Student: Our target is the ubiquitin and WLM domain-containing metalloprotease SPCC1442.07c of Schizosaccharomyces pombe, or possibly one domain of it. The site lies mostly on its strands and loops.

The target sequence is: GSIYTFNELVVLDYPHKDRALRYLERLRDDTGIKKIMDSHRWTVPLLSEMDPAEHTRHDSKTLGLNHNQGAHIELRLRTDRYDGFRDYKTVKSTLIHQLTHNVHGEHDSSFWELFRQLTKEADAADLL

The starting binder, a nanobody, is: EVQLVESGGGLVQAGGSLRLSCVASGIILSKTIMAWYRQPPGNERDWVATIYRSVKVYADSVKGRFTVSRDNAKNTLYLQMNSLEPEDTATYYCWDSRHSIWGQGTLVTVSS

The two are predicted to dock like this:
Amino acid sequence: GSIYTFNELVVLDYPHKDRALRYLERLRDDTGIKKIMDSHRWTVPLLSEMDPAEHTRHDSKTLGLNHNQGAHIELRLRTDRYDGFRDYKTVKSTLIHQLTHNVHGEHDSSFWELFRQLTKEADAADLL
Amino acid sequence: EVQLVESGGGLVQAGGSLRLSCVASGIILSKTIMAWYRQPPGNERDWVATIYRSVKVYADSVKGRFTVSRDNAKNTLYLQMNSLEPEDTATYYCWDSRHSIWGQGTLVTVSS
Repeated sequence: GSIYTFNELVVLDYPHKDRALRYLERLRDDTGIKKIMDSHRWTVPLLSEMDPAEHTRHDSKTLGLNHNQGAHIELRLRTDRYDGFRDYKTVKSTLIHQLTHNVHGEHDSSFWELFRQLTKEADAADLL
Repeated sequence: EVQLVESGGGLVQAGGSLRLSCVASGIILSKTIMAWYRQPPGNERDWVATIYRSVKVYADSVKGRFTVSRDNAKNTLYLQMNSLEPEDTATYYCWDSRHSIWGQGTLVTVSS
């Protein structure tokens, strides 16, 4: 298989963790995500669920984080009630946002240009 | 209240080793993603390593030289640093993903 992928998937020990793991697997195996990872030659060592209990300086509104230019990406999968999951299209868009941070650290015009391009590439691949 | 306290820093010659400790209170380390960061003098904080259960991930600059681990009974996170180089000089911080909090830091100085 391609080396341009997410090498380790980690979910936390909360109810429905099997579903959370399948959620990350769905993202890893998503045709659009695979296409942009291959095209940009990205390898992410760790993709993990963001702790749903996170509620401090980052506020519960933070939907994703990118550590060290893609070494570790976190995604908020769960709703505030912990027993529900966020909409797939929203989480997939968040992942693309975090992948854009592999190249651009700040939310400047270059960041948004690349984000829009990646979204279009992923959407085009999904139509097939 | 959650508190993280780093220790084990000091002065070491290039090629040497140190083990840093991060003792946590108010949080159970085995249930959260933990990380080490470092801040070189005059620079921004850089990610060093992350651990959750058996999964350990490292920055390219420290792979093969640093090892992150934890002792669940002592609720303590460790960073074993081998083959230290002057560029490893920094204040080292542990970080907890659940509360997004930092410890006070422990200074590591590597002399040539």

Tutor: Every structure and binding outcome here is computed, with nothing measured. Numbering runs sequentially along each chain and follows no antibody scheme.

Student: If the Y52R variant were made, would it lose grip on the target?

Tutor: Yes, its predicted grip loosens greatly. Tyr52 in CDR2 rests against the target's Val10 and Leu12, a greasy patch that probably suits a ring better than a charge. The arginine design cannot be placed reliably.

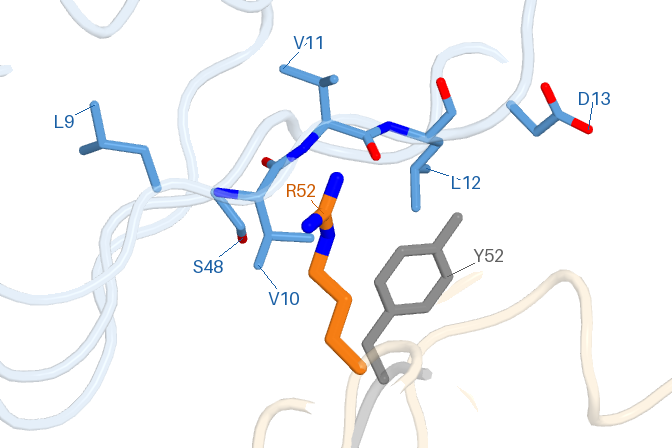
Y52R on the earlier pose, with the old side chain gray, the new one orange, and target residues, including Val10 and Leu12, blue. Here and below, any dashes link polar atoms that lie close in one sampled model; the text goes by what most predictions agree on, which may be fewer bonds.

Student: Would S54E+V57L disrupt binding?

Tutor: Yes, severely, in the prediction. In CDR2, Ser54 has no lasting contact, while Val57 lies against target Pro45. Leucine may crowd that spot, but no dependable pose emerges to show it.

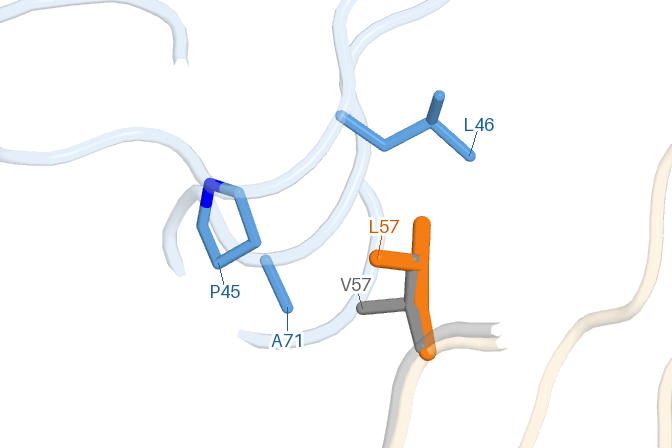
V57L on the earlier pose, near target Pro45, Leu46 and Ala71.

Student: Should S97A+H99R bind worse than the baseline, our best design so far?

Tutor: Yes, it is expected to bind worse. In CDR3, Ser97 only grazes target Glu54 and Glu74, and His99 has no regular partner. The new pose is uncertain, so the contacts leave this unexplained.

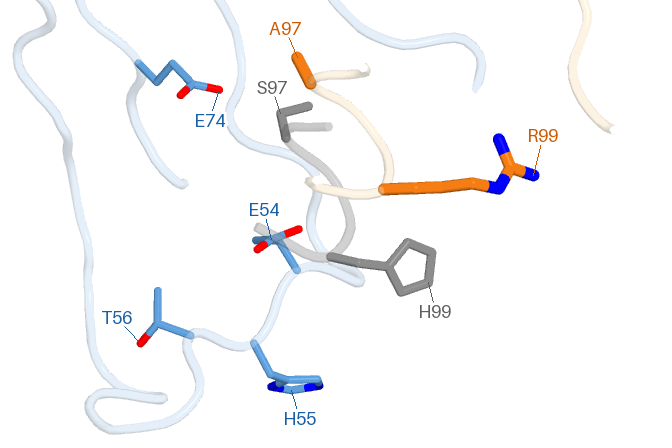
S97A+H99R near target Glu54, His55 and Glu74.

Student: Should S97P be considered a gain-of-binding mutation?

Tutor: No, it loses much of its predicted binding and has no clear pose. Since the serine hardly meets the target, proline's rigid backbone may be distorting CDR3.

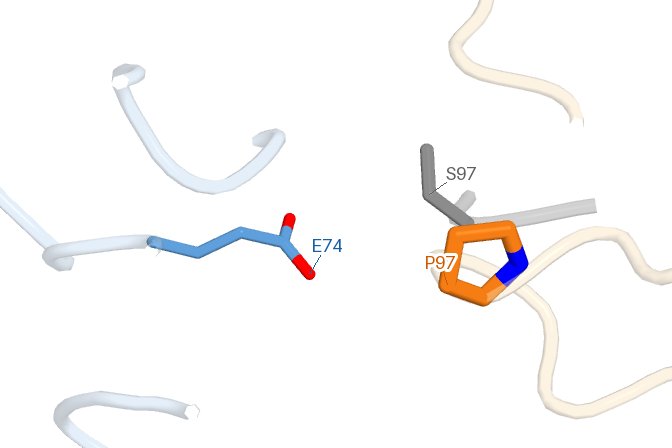
S97P on the earlier pose, beside target Glu74.

Student: Would an I33S+R98K design lose grip?

Tutor: Yes, its modelled grip loosens, and its placement is unsure. Ile33 in CDR1 sits against target Leu12 and His72, while Arg98 in CDR3 forms a salt bridge with target Asp51. Serine offers less hydrophobic surface and lysine lacks arginine's broad, flat tip, so either could be responsible.

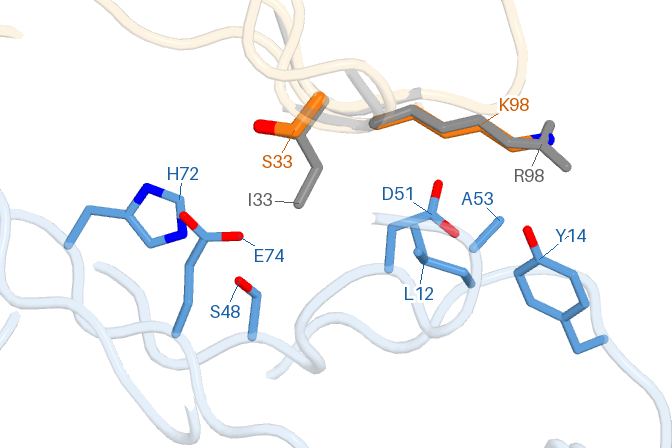
I33S+R98K on the earlier pose, with target Leu12, Asp51 and His72.

Student: Would S100R disrupt binding?

Tutor: No, it greatly enhances predicted binding and becomes the baseline. Ser100 in CDR3 hydrogen-bonds to target Glu54. Arginine forms salt bridges with the target's Glu54 and Glu74 and lies along its Leu65. A long, positive side chain seems well matched to acids beside a hydrophobic surface.

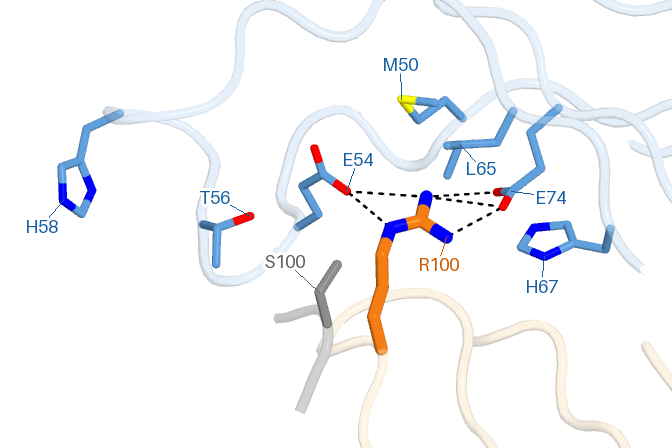
S100R with target Glu54, Leu65 and Glu74.

Student: Should R100D bind worse than this baseline?

Tutor: Yes, far worse, by the prediction. Aspartate gives up the salt bridges and leucine contact and merely brushes target His58, probably repelled by the glutamates. Binder Val55 also leaves target Glu8.

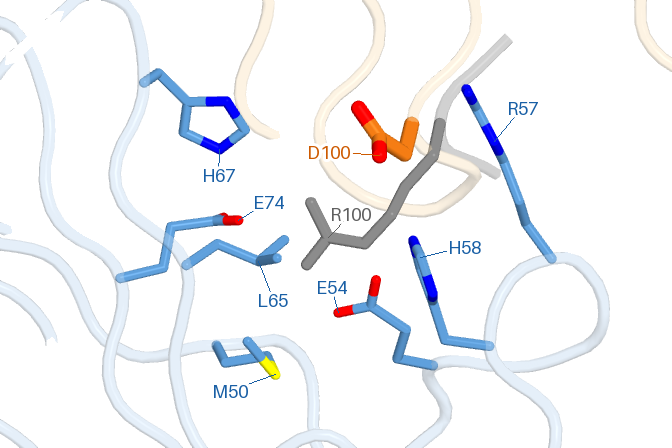
R100D with target Glu54, His58 and Glu74.

Student: Does T32V count as a gain of binding?

Tutor: Yes, it gains predicted binding and is carried forward. Thr32 in CDR1 has no stable contact, and the similarly shaped but nonpolar valine just skims target Asp51. So faint a touch does not explain the gain.

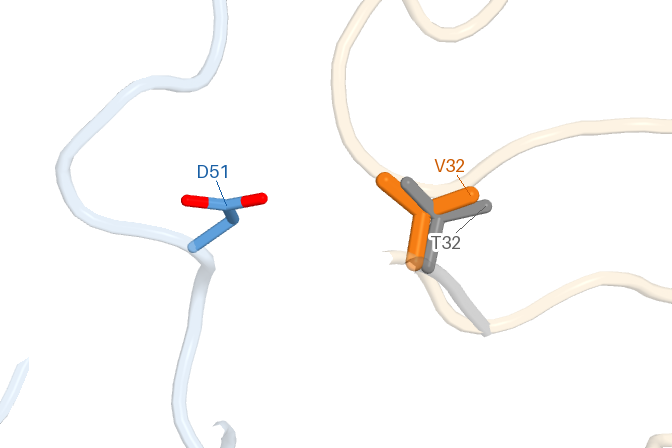
T32V beside target Asp51.

Student: If T50W+S97E were made, would it lose grip?

Tutor: Yes, its computed grip loosens sharply, leaving no trustworthy pose. Thr50 in CDR2 nestles against target Leu46, where tryptophan may be too large. Binder Ser97 lightly touches target Asp51 and Glu74, which could repel a glutamate.

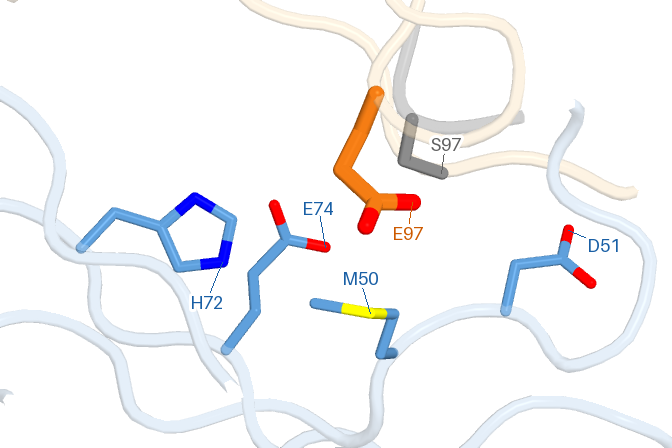
S97E on the earlier pose, near target Asp51 and Glu74.

Student: Would I33W+R53N disrupt binding?

Tutor: Yes, predicted binding is badly disrupted. Tryptophan keeps isoleucine's contacts with target Val10 and Leu12 and adds Ser48, but asparagine drops the salt bridge that CDR2's Arg53 makes with target Asp13 in this baseline. Binder Arg98 also stops packing against target Asp51 and Ala53, and framework Arg45 loses its backbone hydrogen bond to target Asn68. Either mutation could be the cause.

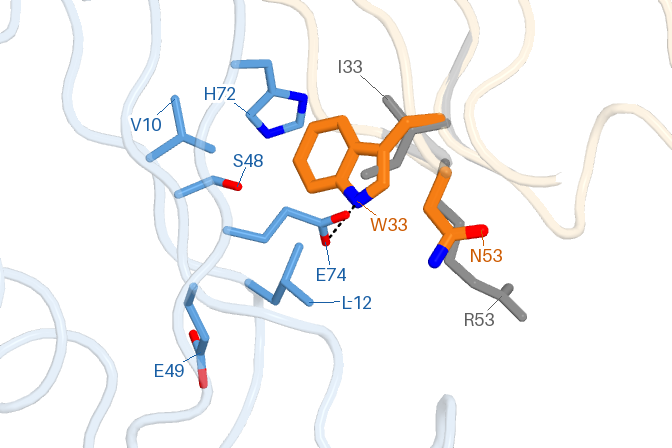
I33W+R53N near target Val10, Leu12 and Ser48, with the old binder laid onto the new pose.

Student: Should R98E+R100N bind worse than the baseline?

Tutor: Yes, it is predicted to bind far worse, in a different pose. Binder Arg98 normally bridges to target Asp51, packs against Ala53, and hydrogen-bonds to Tyr14 and, backbone to backbone, His55. Glutamate instead bonds to the backbone of target Asp13, close to a like charge. Binder Asn100 rests against target Glu54 without salt bridges. Losing positive charge at this acidic surface probably hurts.

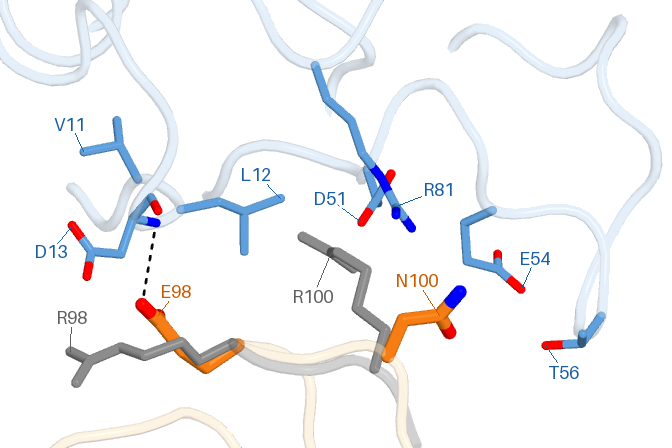
R98E+R100N near target Asp13, Asp51 and Glu54, with the old binder laid onto the new pose.

Student: Is I28T a gain-of-binding mutation?

Tutor: No, predicted binding is about the same, so the baseline stands. Neither side chain at this CDR1 position keeps contact with the target.

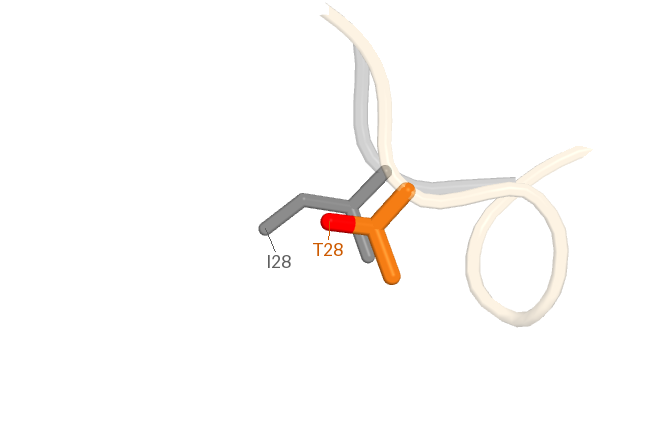
I28T, with no target residue near enough to draw.

Student: Would an R98Q+R100Q design lose grip?

Tutor: Yes, its expected grip is much looser. Binder Gln98 hydrogen-bonds to target Asp51 and touches Glu54, while binder Gln100 only grazes target Leu65, His67 and Glu74. The arginines' salt bridges vanish, as does binder Arg45's bond to target Asn68. Neutral amides at both positions seem a poor substitute.

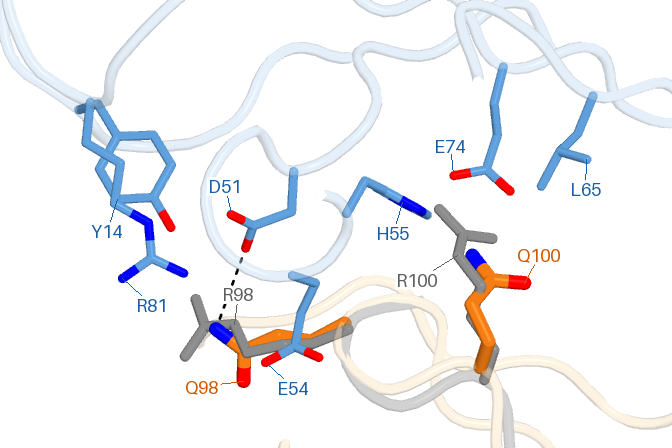
R98Q+R100Q with target Asp51, Glu54, Leu65 and Glu74.

Student: Would W95H disrupt binding?

Tutor: Yes, modelled binding is disrupted. Trp95 in CDR3 leans on target His67, which the smaller histidine apparently cannot reach. Framework Tyr37 and Asp46 gain hydrogen bonds to target His67 and Asn68, respectively, without making up the loss.

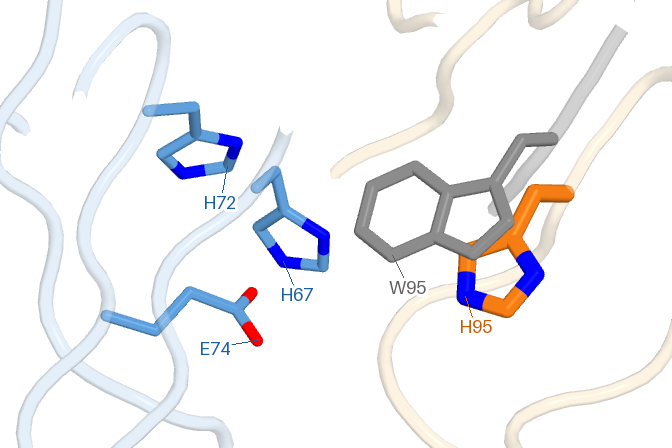
W95H with target His67, His72 and Glu74.

Student: Should T50H bind worse than the baseline?

Tutor: Yes, the prediction is far worse. Histidine trades threonine's contact with target Leu46 for packing and a hydrogen bond with His72. The pose shifts, and binder Ile33 moves from target Val10 and Leu12 to His67. The larger residue may be prying the binder off that hydrophobic patch.

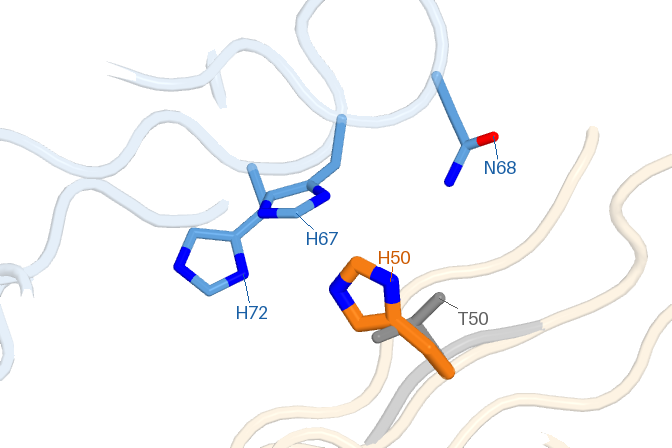
T50H near target His67 and His72, with the old binder laid onto the new pose.

Student: Should V32E+H99R be considered a gain of binding?

Tutor: No, predicted binding falls steeply. Binder Val32 skims target Asp51, and binder His99 rests on target His55 in this baseline, but neither replacement holds a contact. Binder Val55 also leaves target Val10, and binder Arg98 leaves target Ala53. Both designs containing H99R do worse, though neither isolates it.

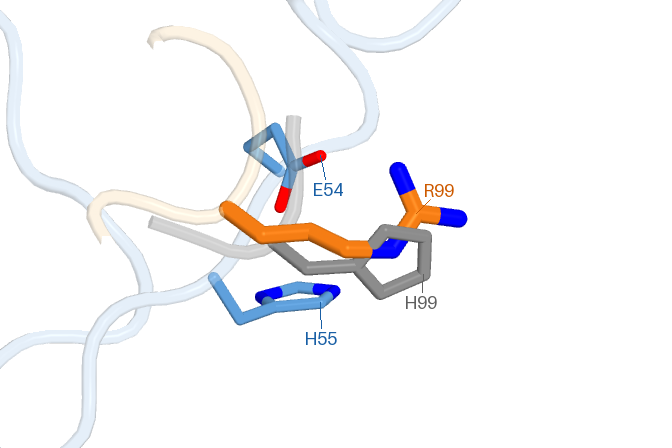
H99R near target Glu54 and His55.

Student: If R100F were made, would it lose grip?

Tutor: Yes, its predicted grip loosens. Phenylalanine packs against target Glu54 and Leu65 but cannot form arginine's salt bridges, suggesting that bulk alone falls short here. The backbone hydrogen bond to target Asn68 also passes from framework Arg45 to Trp47.

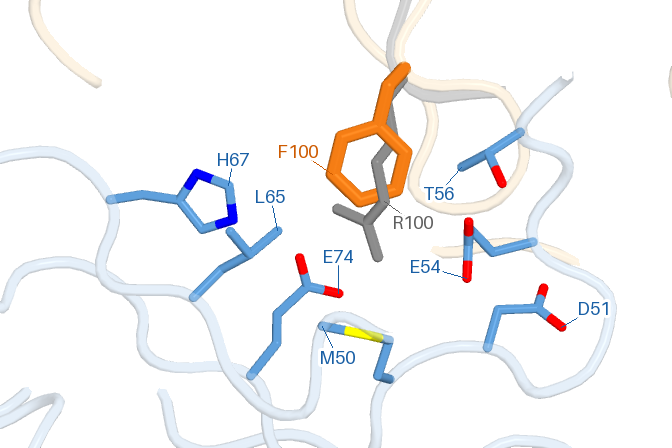
R100F with target Glu54, Leu65 and Glu74.

Student: Would S54E+R100H disrupt binding?

Tutor: No, it enhances predicted binding and becomes the baseline. Binder His100 replaces the salt bridges with hydrogen bonds to target Glu54 and Glu74, and packs against that Glu54 and Leu65. Target Asn68 again switches from binder Arg45 to Trp47. The binder's own position 54 has no lasting contact before or after. Histidine may suit this spot by combining a ring with polar bonds, but neither mutation can be credited alone.

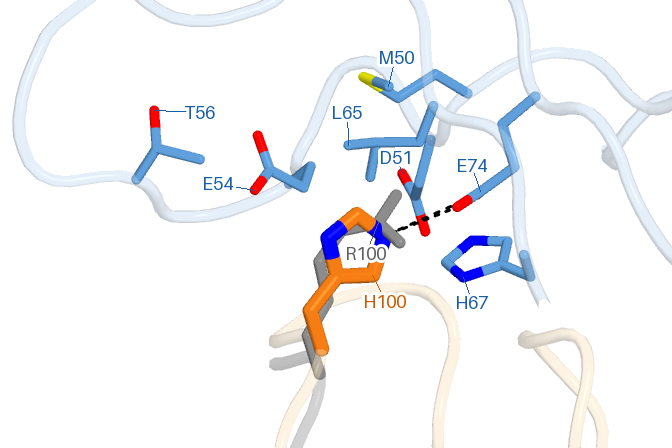
R100H with target Glu54, Leu65 and Glu74.

Student: Should W95Q bind worse than that baseline?

Tutor: Yes, it is expected to bind far worse. Binder Trp95 lies against target His67 and His72, and glutamine holds neither. The pose shifts, with binder Ile33 leaving target Val10 and Leu12 for Glu74, and binder Trp47 losing its bond to target Asn68. As with W95H, the large ring appears to matter.

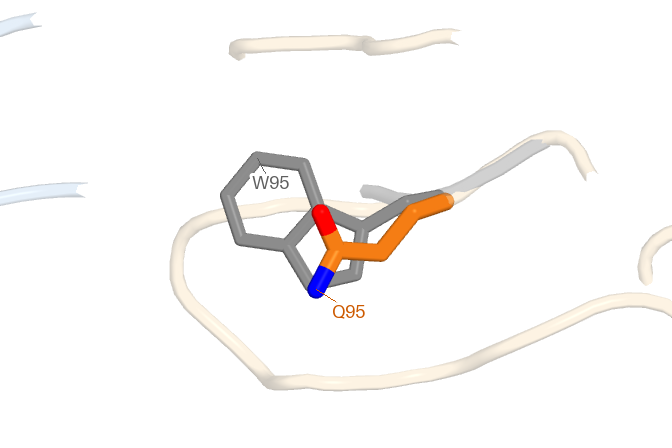
W95Q with the old binder laid onto the new pose and no target residue near enough to draw.

Student: Which design is best overall?

Tutor: The one with T32V+S54E+S100H relative to the start. It is predicted to bind far better than the starting nanobody, with a confidently modelled interface.

Its sequence is: EVQLVESGGGLVQAGGSLRLSCVASGIILSKVIMAWYRQPPGNERDWVATIYREVKVYADSVKGRFTVSRDNAKNTLYLQMNSLEPEDTATYYCWDSRHHIWGQGTLVTVSS

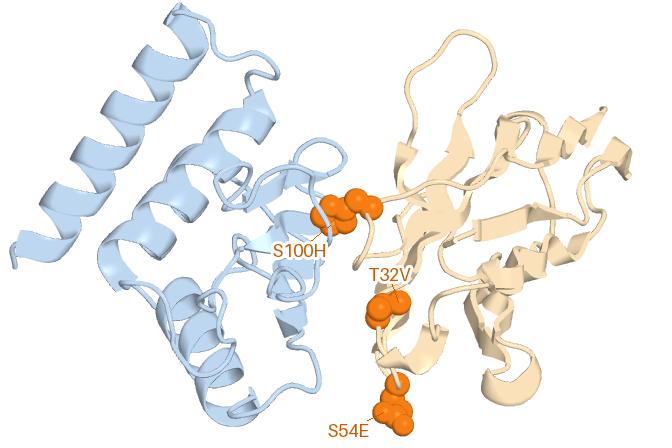
The final complex, with the target pale blue, the binder pale orange, and side chains that differ from the start as orange spheres.

Student: What does this target want from a binder?

Tutor: The predictions favor hydrophobic packing alongside polar partners for the target's acids. Binder Ile33 and Tyr52 cover target Val10 and Leu12, supported by compact side chains at binder positions 50, 55 and 57. The large ring of binder Trp95 meets target His67 and His72, and framework Trp47 lies against target Pro45, Asn68 and Ala71.

In CDR3, they favor Arg98 facing target Asp51, and histidine or arginine at 100, bonding to target Glu54 and Glu74 while touching Leu65. Valine is preferred at binder position 32, for unclear reasons.

They disfavor an acid or a purely hydrophobic ring at binder position 100, arginine at 52, bulk at 50, proline at 97, smaller polar residues at 95, and replacing the arginines at 98 and 100 together with amides or acids.